Mutating a minibinder against a Mov34/MPN/PAD-1 family protein

The target is a Mov34/MPN/PAD-1 family protein from an unclassified Microbacterium.

Target sequence: MALKIRPRAVEAIAEVIRGGSGALETGGALFGSDSAEVIEHATTPGPKAIHGPANFSRDREHTEAESSRLYRLDRSRWIGEWHTHPATELIPSEVDLATYVRHLTDPELRFERFLALICSASAPIQVAAWRIRIVSGRVTVDSPRLEVIHPS

Starting binder: MKKIELAKEKLKNKVGYINYKGKRYLVAGIRESDPEKPVVILLDKEGYVKKVEATDEILDLIMKL

All structures and changes in binding described here are computed, not measured.

The first variant, L26E/K51Y, is predicted to weaken the interaction with the target. The binder's strand residue L26 rests against target E94 and A98, while K51 only grazes target T105. The variant has no reliable pose. A glutamate beside E94 could be repelled, but the mutations are not tested separately.

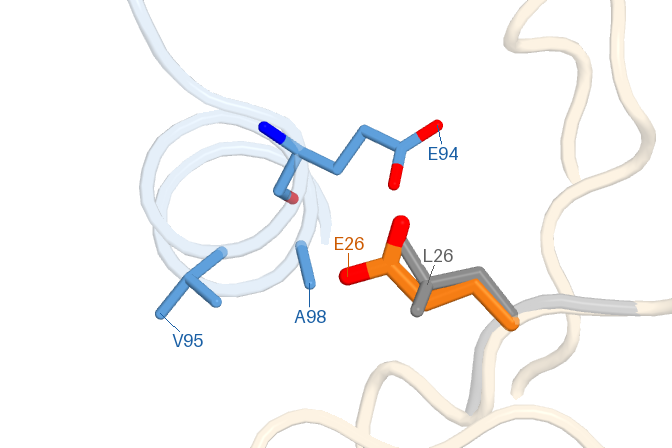
L26E overlaid on the earlier pose near target E94, V95 and A98, with the old side chain gray, the new one orange and target residues blue. Dashes in these pictures mark polar contacts in a single prediction; the text counts only contacts that most of the models share.

With E46Q applied, binding is expected to be maintained. This binder loop residue hydrogen-bonds to target R138 through its backbone, which glutamine does equally well. The starting design remains the current lead.

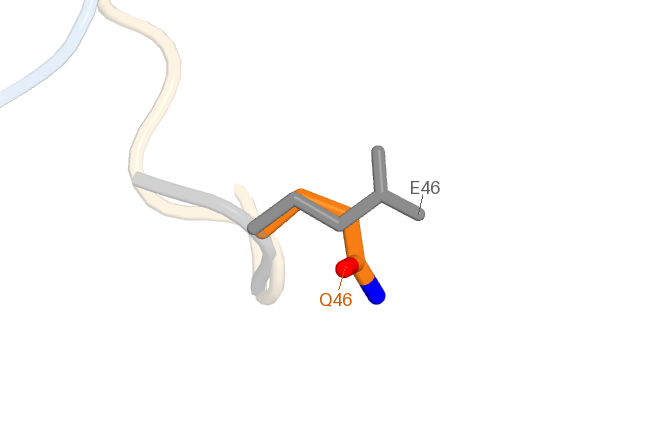
E46Q, with no target residue near enough to draw.

A28L/I41Y, when placed in the current lead, shifts predicted binding unfavorably. The binder's A28 sits on a strand against target A98 and V101, and I41, on the next strand, just brushes V101 and T105. Both mutations add bulk, and the complex can no longer be modelled with confidence.

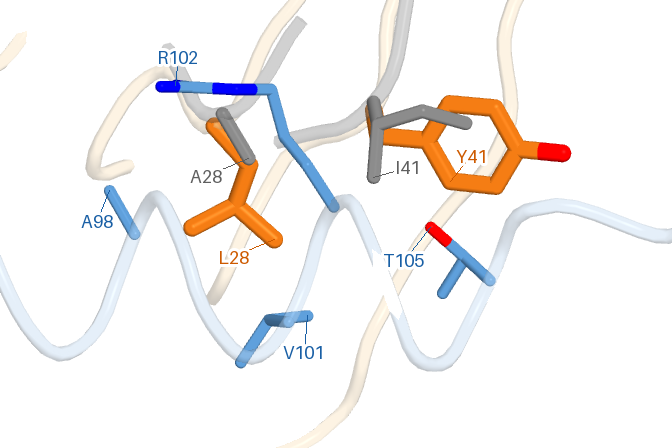
A28L/I41Y with target A98, V101, R102 and T105.

Predicted binding with R31K/E46R worsens. The binder's R31 forms a salt bridge with target D106 and hydrogen-bonds to the backbone of R102. Lysine keeps the charge but has less reach, while arginine at binder position 46 brings a like charge toward target R138. Either might explain the lack of a dependable pose.

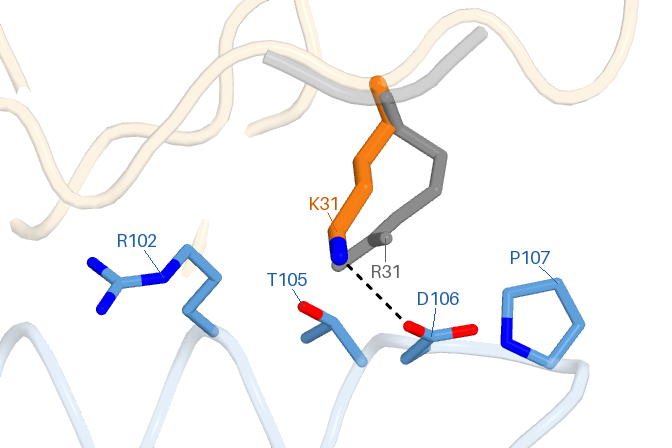
R31K with target R102, T105, D106 and P107.

Our calculations indicate that A28K disfavors complex formation. A long, charged side chain replaces the methyl group facing target A98 and V101. No convincing pose emerges, suggesting that lysine is too large or too polar here.

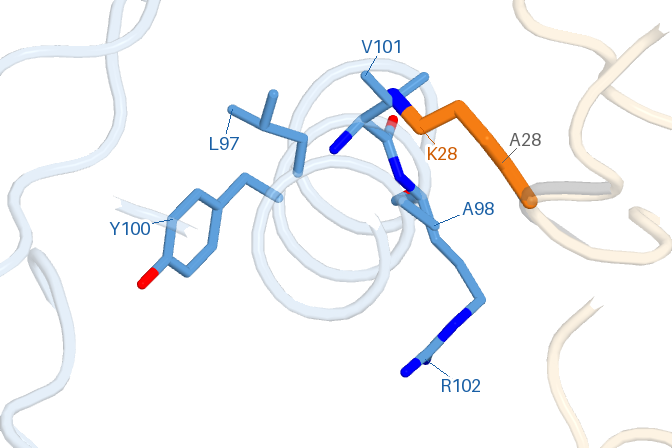
A28K overlaid on the earlier pose near target A98, V101 and R102.

In this binder, A28L alone reduces predicted binding. Leucine is nonpolar like alanine, yet its placement against target A98 and V101 is also uncertain. That points to size as the problem, and this mutation could by itself account for the A28L/I41Y result.

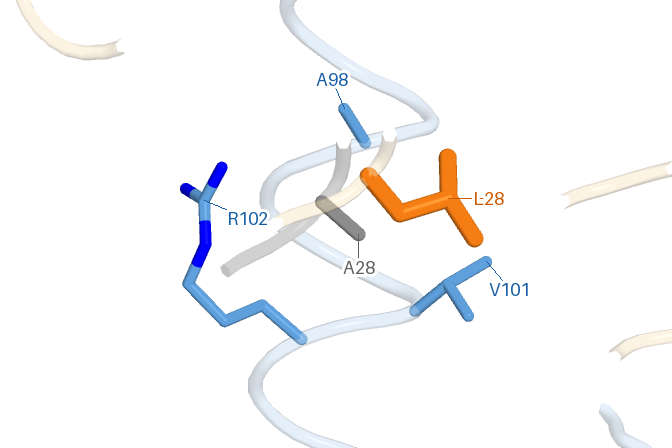
A28L with target A98, V101 and R102.

The thing to know about L43K is that it is predicted to weaken the interaction. The binder's strand residue L43 lies against target V139. Lysine yields no trustworthy pose, plausibly because it puts a charge on a hydrophobic surface.

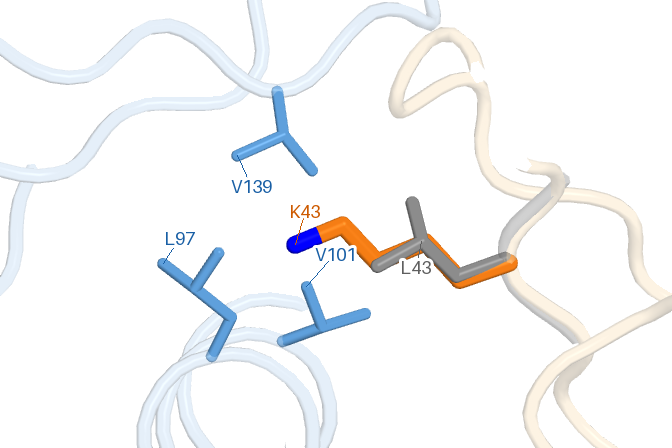
L43K overlaid on the earlier pose near target L97, V101 and V139.

With A28R/Y48W applied, modelled binding is reduced. The binder's Y48 leans on target R138 from a strand, but the pose is too uncertain to show what tryptophan does there. Arginine at binder position 28 is the likelier cause, given the lysine and leucine results.

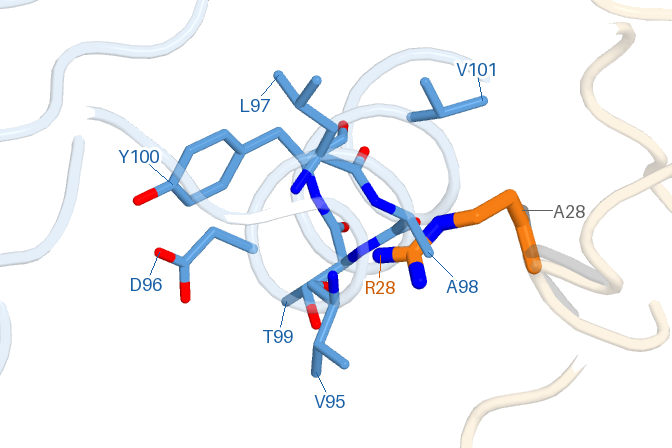
A28R overlaid on the earlier pose near target L97, A98 and V101.

I41W/K51H, introduced into the current lead, moves predicted binding in an unfavorable direction. Both original residues lie at the margin of the interface, near target T105. Tryptophan may crowd that margin, but without a credible pose the contacts offer no explanation.

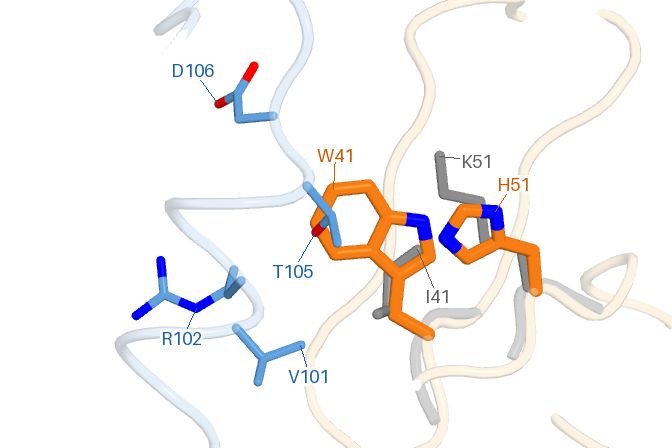
I41W/K51H overlaid on the earlier pose near target V101, R102, T105 and D106.

Computed binding with A28Y worsens. An aromatic ring needs far more room than alanine occupies against the target helix at A98 and V101, and again no clear binding mode appears.

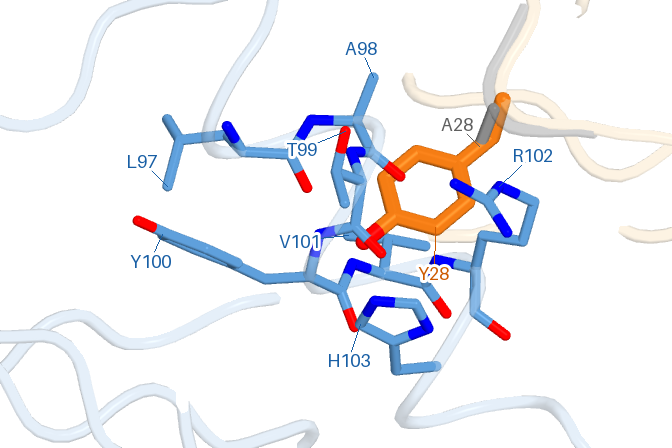
A28Y overlaid on the earlier pose near target A98, V101 and R102.

Our calculations indicate that L26N/A28W disfavors the complex. Asparagine makes the contact with target E94 and A98 polar, and tryptophan puts the largest side chain into alanine's space. The pose is unreliable, and since bulk at binder position 28 probably suffices to explain that, little is learned about asparagine.

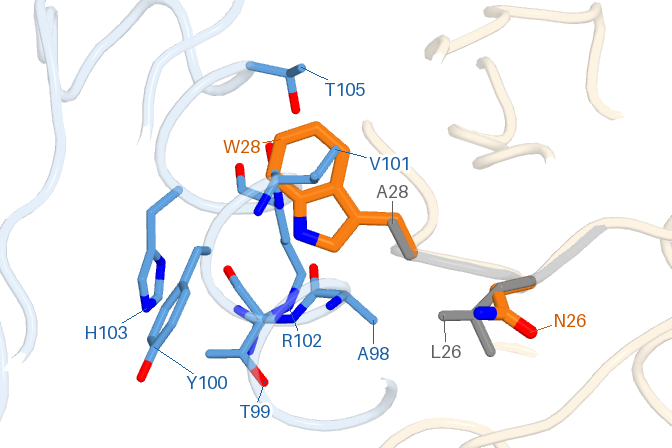
L26N/A28W overlaid on the earlier pose near target A98, V101 and R102.

In this binder, Y17R/Y48W greatly boosts predicted binding. On the binder's first strand, Y17 touches and hydrogen-bonds to target E94, whereas arginine forms a salt bridge with it. W48 keeps tyrosine's contact with target R138 and extends its broader ring over G137. Charge pairing and wider coverage may both help, though neither is isolated.

Neighboring contacts shift too. The binder's K14 backbone now hydrogen-bonds to target R102, its V15 reaches A98, its A28 trades A98 for R102, and its R31 loses the salt bridge with D106. This variant becomes the current lead.

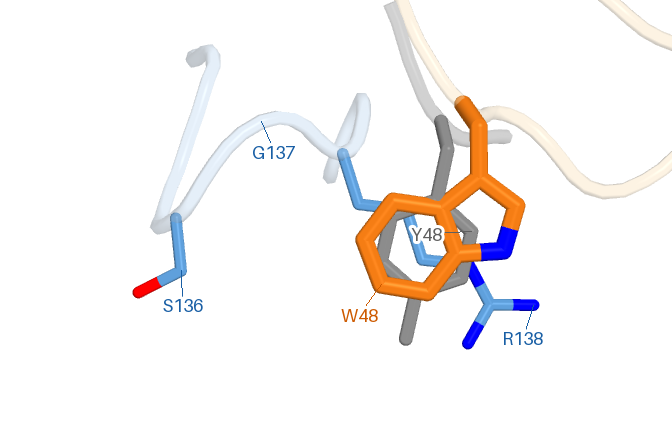
Y48W with target S136, G137 and R138.

The thing to know about G47L is that it strengthens the predicted interaction. Glycine and leucine at this binder position make the same backbone-to-backbone hydrogen bond with target V139, so the contacts do not explain the gain. Replacing flexible glycine may steady the strand for pairing. G47L is carried forward in the current lead.

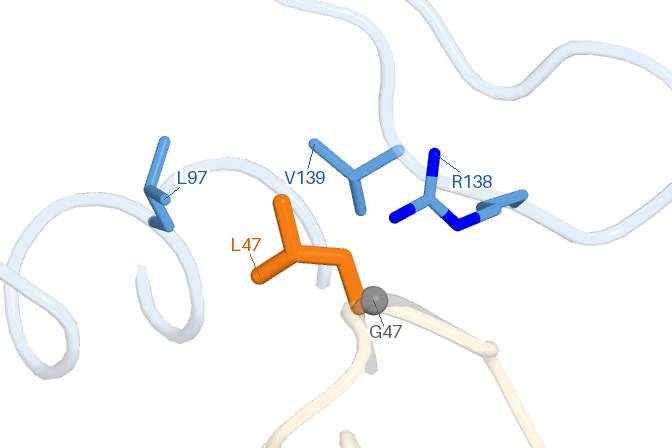
G47L with target L97, R138 and V139.

With R31F/L47I applied, binding is expected to be sharply reduced. In the current lead, R31 hydrogen-bonds to the backbones of target R102 and T105 and to the T105 side chain. Phenylalanine lies against R102, T105, D106 and P107 but cannot make those bonds. I47 keeps the backbone bond to target V139 and adds packing on R138 and V139, and binder N13 gains a hydrogen bond to target S57. Losing arginine's bonds is the likelier cause, although isoleucine is not tested alone.

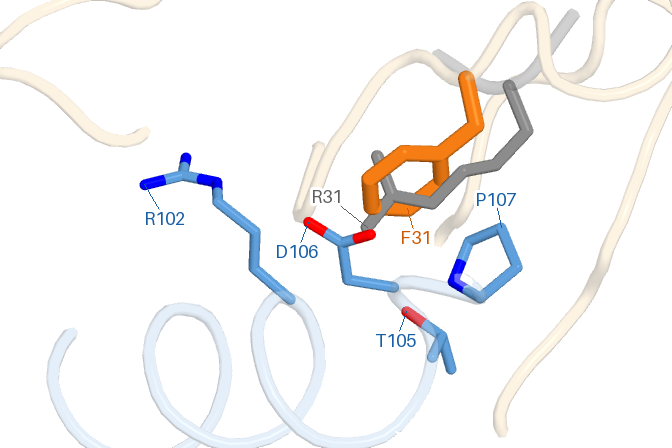
R31F with target R102, T105, D106 and P107.

L47H, when placed in the current lead, leaves predicted binding about where it was. Histidine retains the backbone bond to target V139, hydrogen-bonds to E94 and touches E94 and L97. The extra contacts bring no clear benefit, consistent with the backbone mattering most here. Leucine stays.

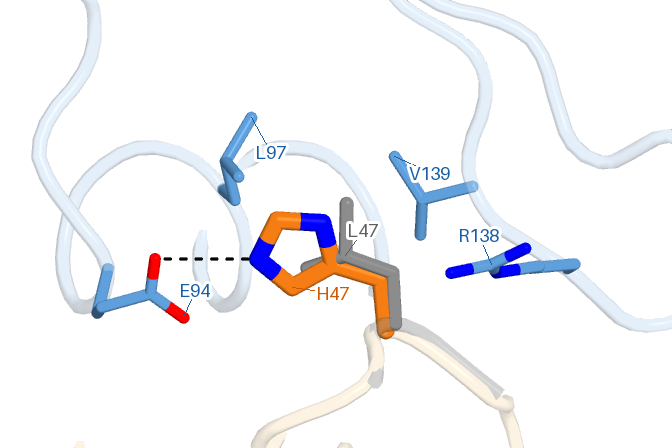
L47H with target E94, L97, R138 and V139.

Modelled binding with A28G worsens. Glycine keeps the backbone hydrogen bond to target R102 but loses alanine's packing on V101 and R102, and a new contact between binder L47 and target L97 does not compensate. Since larger residues also fare worse, a methyl group appears to be the best fit.

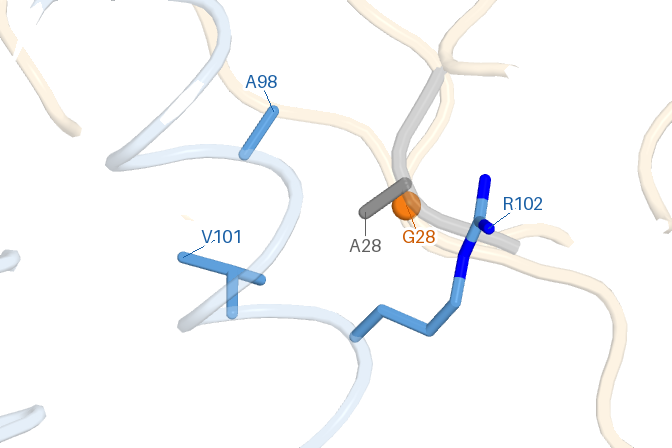
A28G with target A98, V101 and R102.

Our calculations indicate that L26V is roughly neutral toward complex formation. Valine covers target E94 and A98 as leucine does, and binder R17 now also packs against E94. A smaller hydrophobic residue seems adequate, but the current lead keeps leucine.

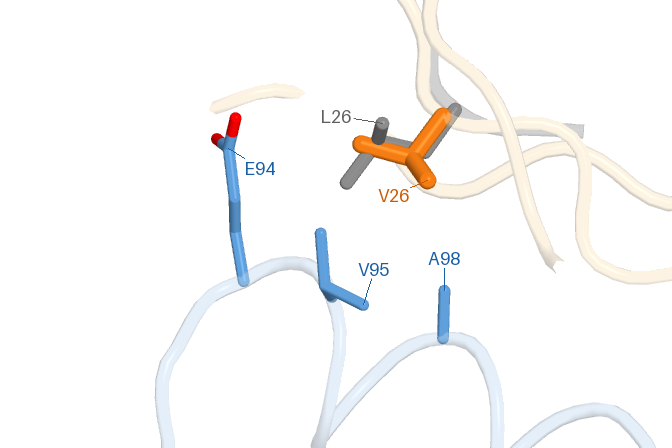
L26V with target E94, V95 and A98.

In this binder, L43E severely reduces predicted binding. The current lead's L43 nestles among target L97, A98 and V101. Glutamate still touches A98 and hydrogen-bonds to its backbone, but loses L97 and V101. Together with L43K, this suggests that the hydrophobic patch accommodates neither charge.

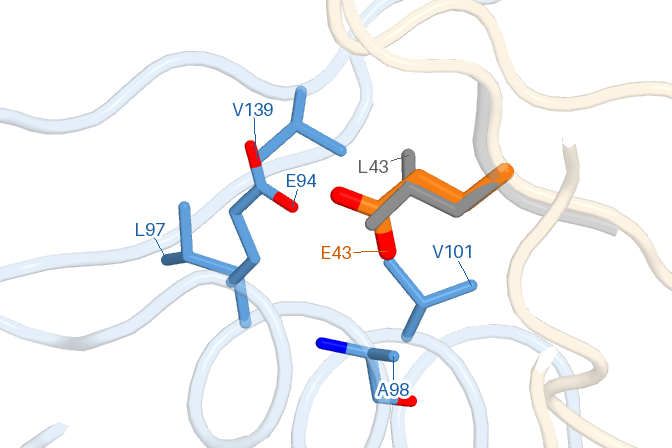
L43E with target E94, L97, A98, V101 and V139.

The best design overall carries Y17R/G47L/Y48W. It is predicted to bind far better than the starting binder, and its interface is modelled with confidence.

Final binder: MKKIELAKEKLKNKVGRINYKGKRYLVAGIRESDPEKPVVILLDKELWVKKVEATDEILDLIMKL

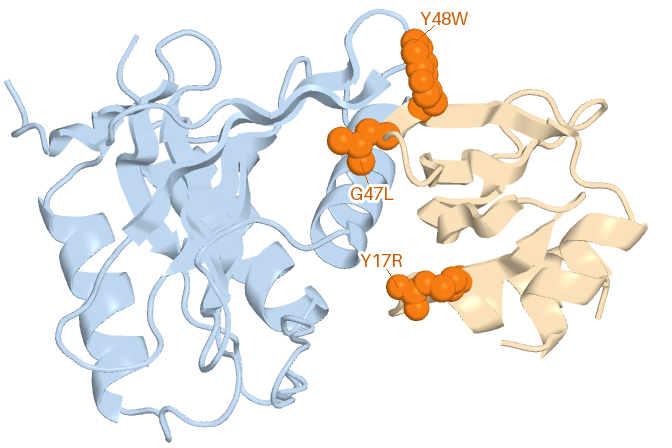
The final complex, with the target pale blue, the binder pale orange and side chains that differ from the start as orange spheres.

Against this target, the predictions favor a close, nonpolar fit to the helix bearing L97, A98 and V101. On the binder, that means alanine at position 28, leucine at 43, and leucine or valine at 26, supported by V15 and V49. Polar contacts flank this core, with binder R17 and R24 pairing with target E94, and binder R31 hydrogen-bonding to target R102 and T105.

The predictions also favor backbone pairing of binder positions 46, 47 and 49 with target G137 to V139. Position 46 accepts glutamate or glutamine, leucine or histidine is preferred to glycine at 47, and tryptophan at 48, favored together with R17, covers target G137 and R138. They argue against enlarging or removing the methyl group at binder position 28 and against a charge at 43. Less certainly, because these mutations only come in pairs, they discourage replacing R31, making position 26 polar, or placing aromatic rings at 41 and 51.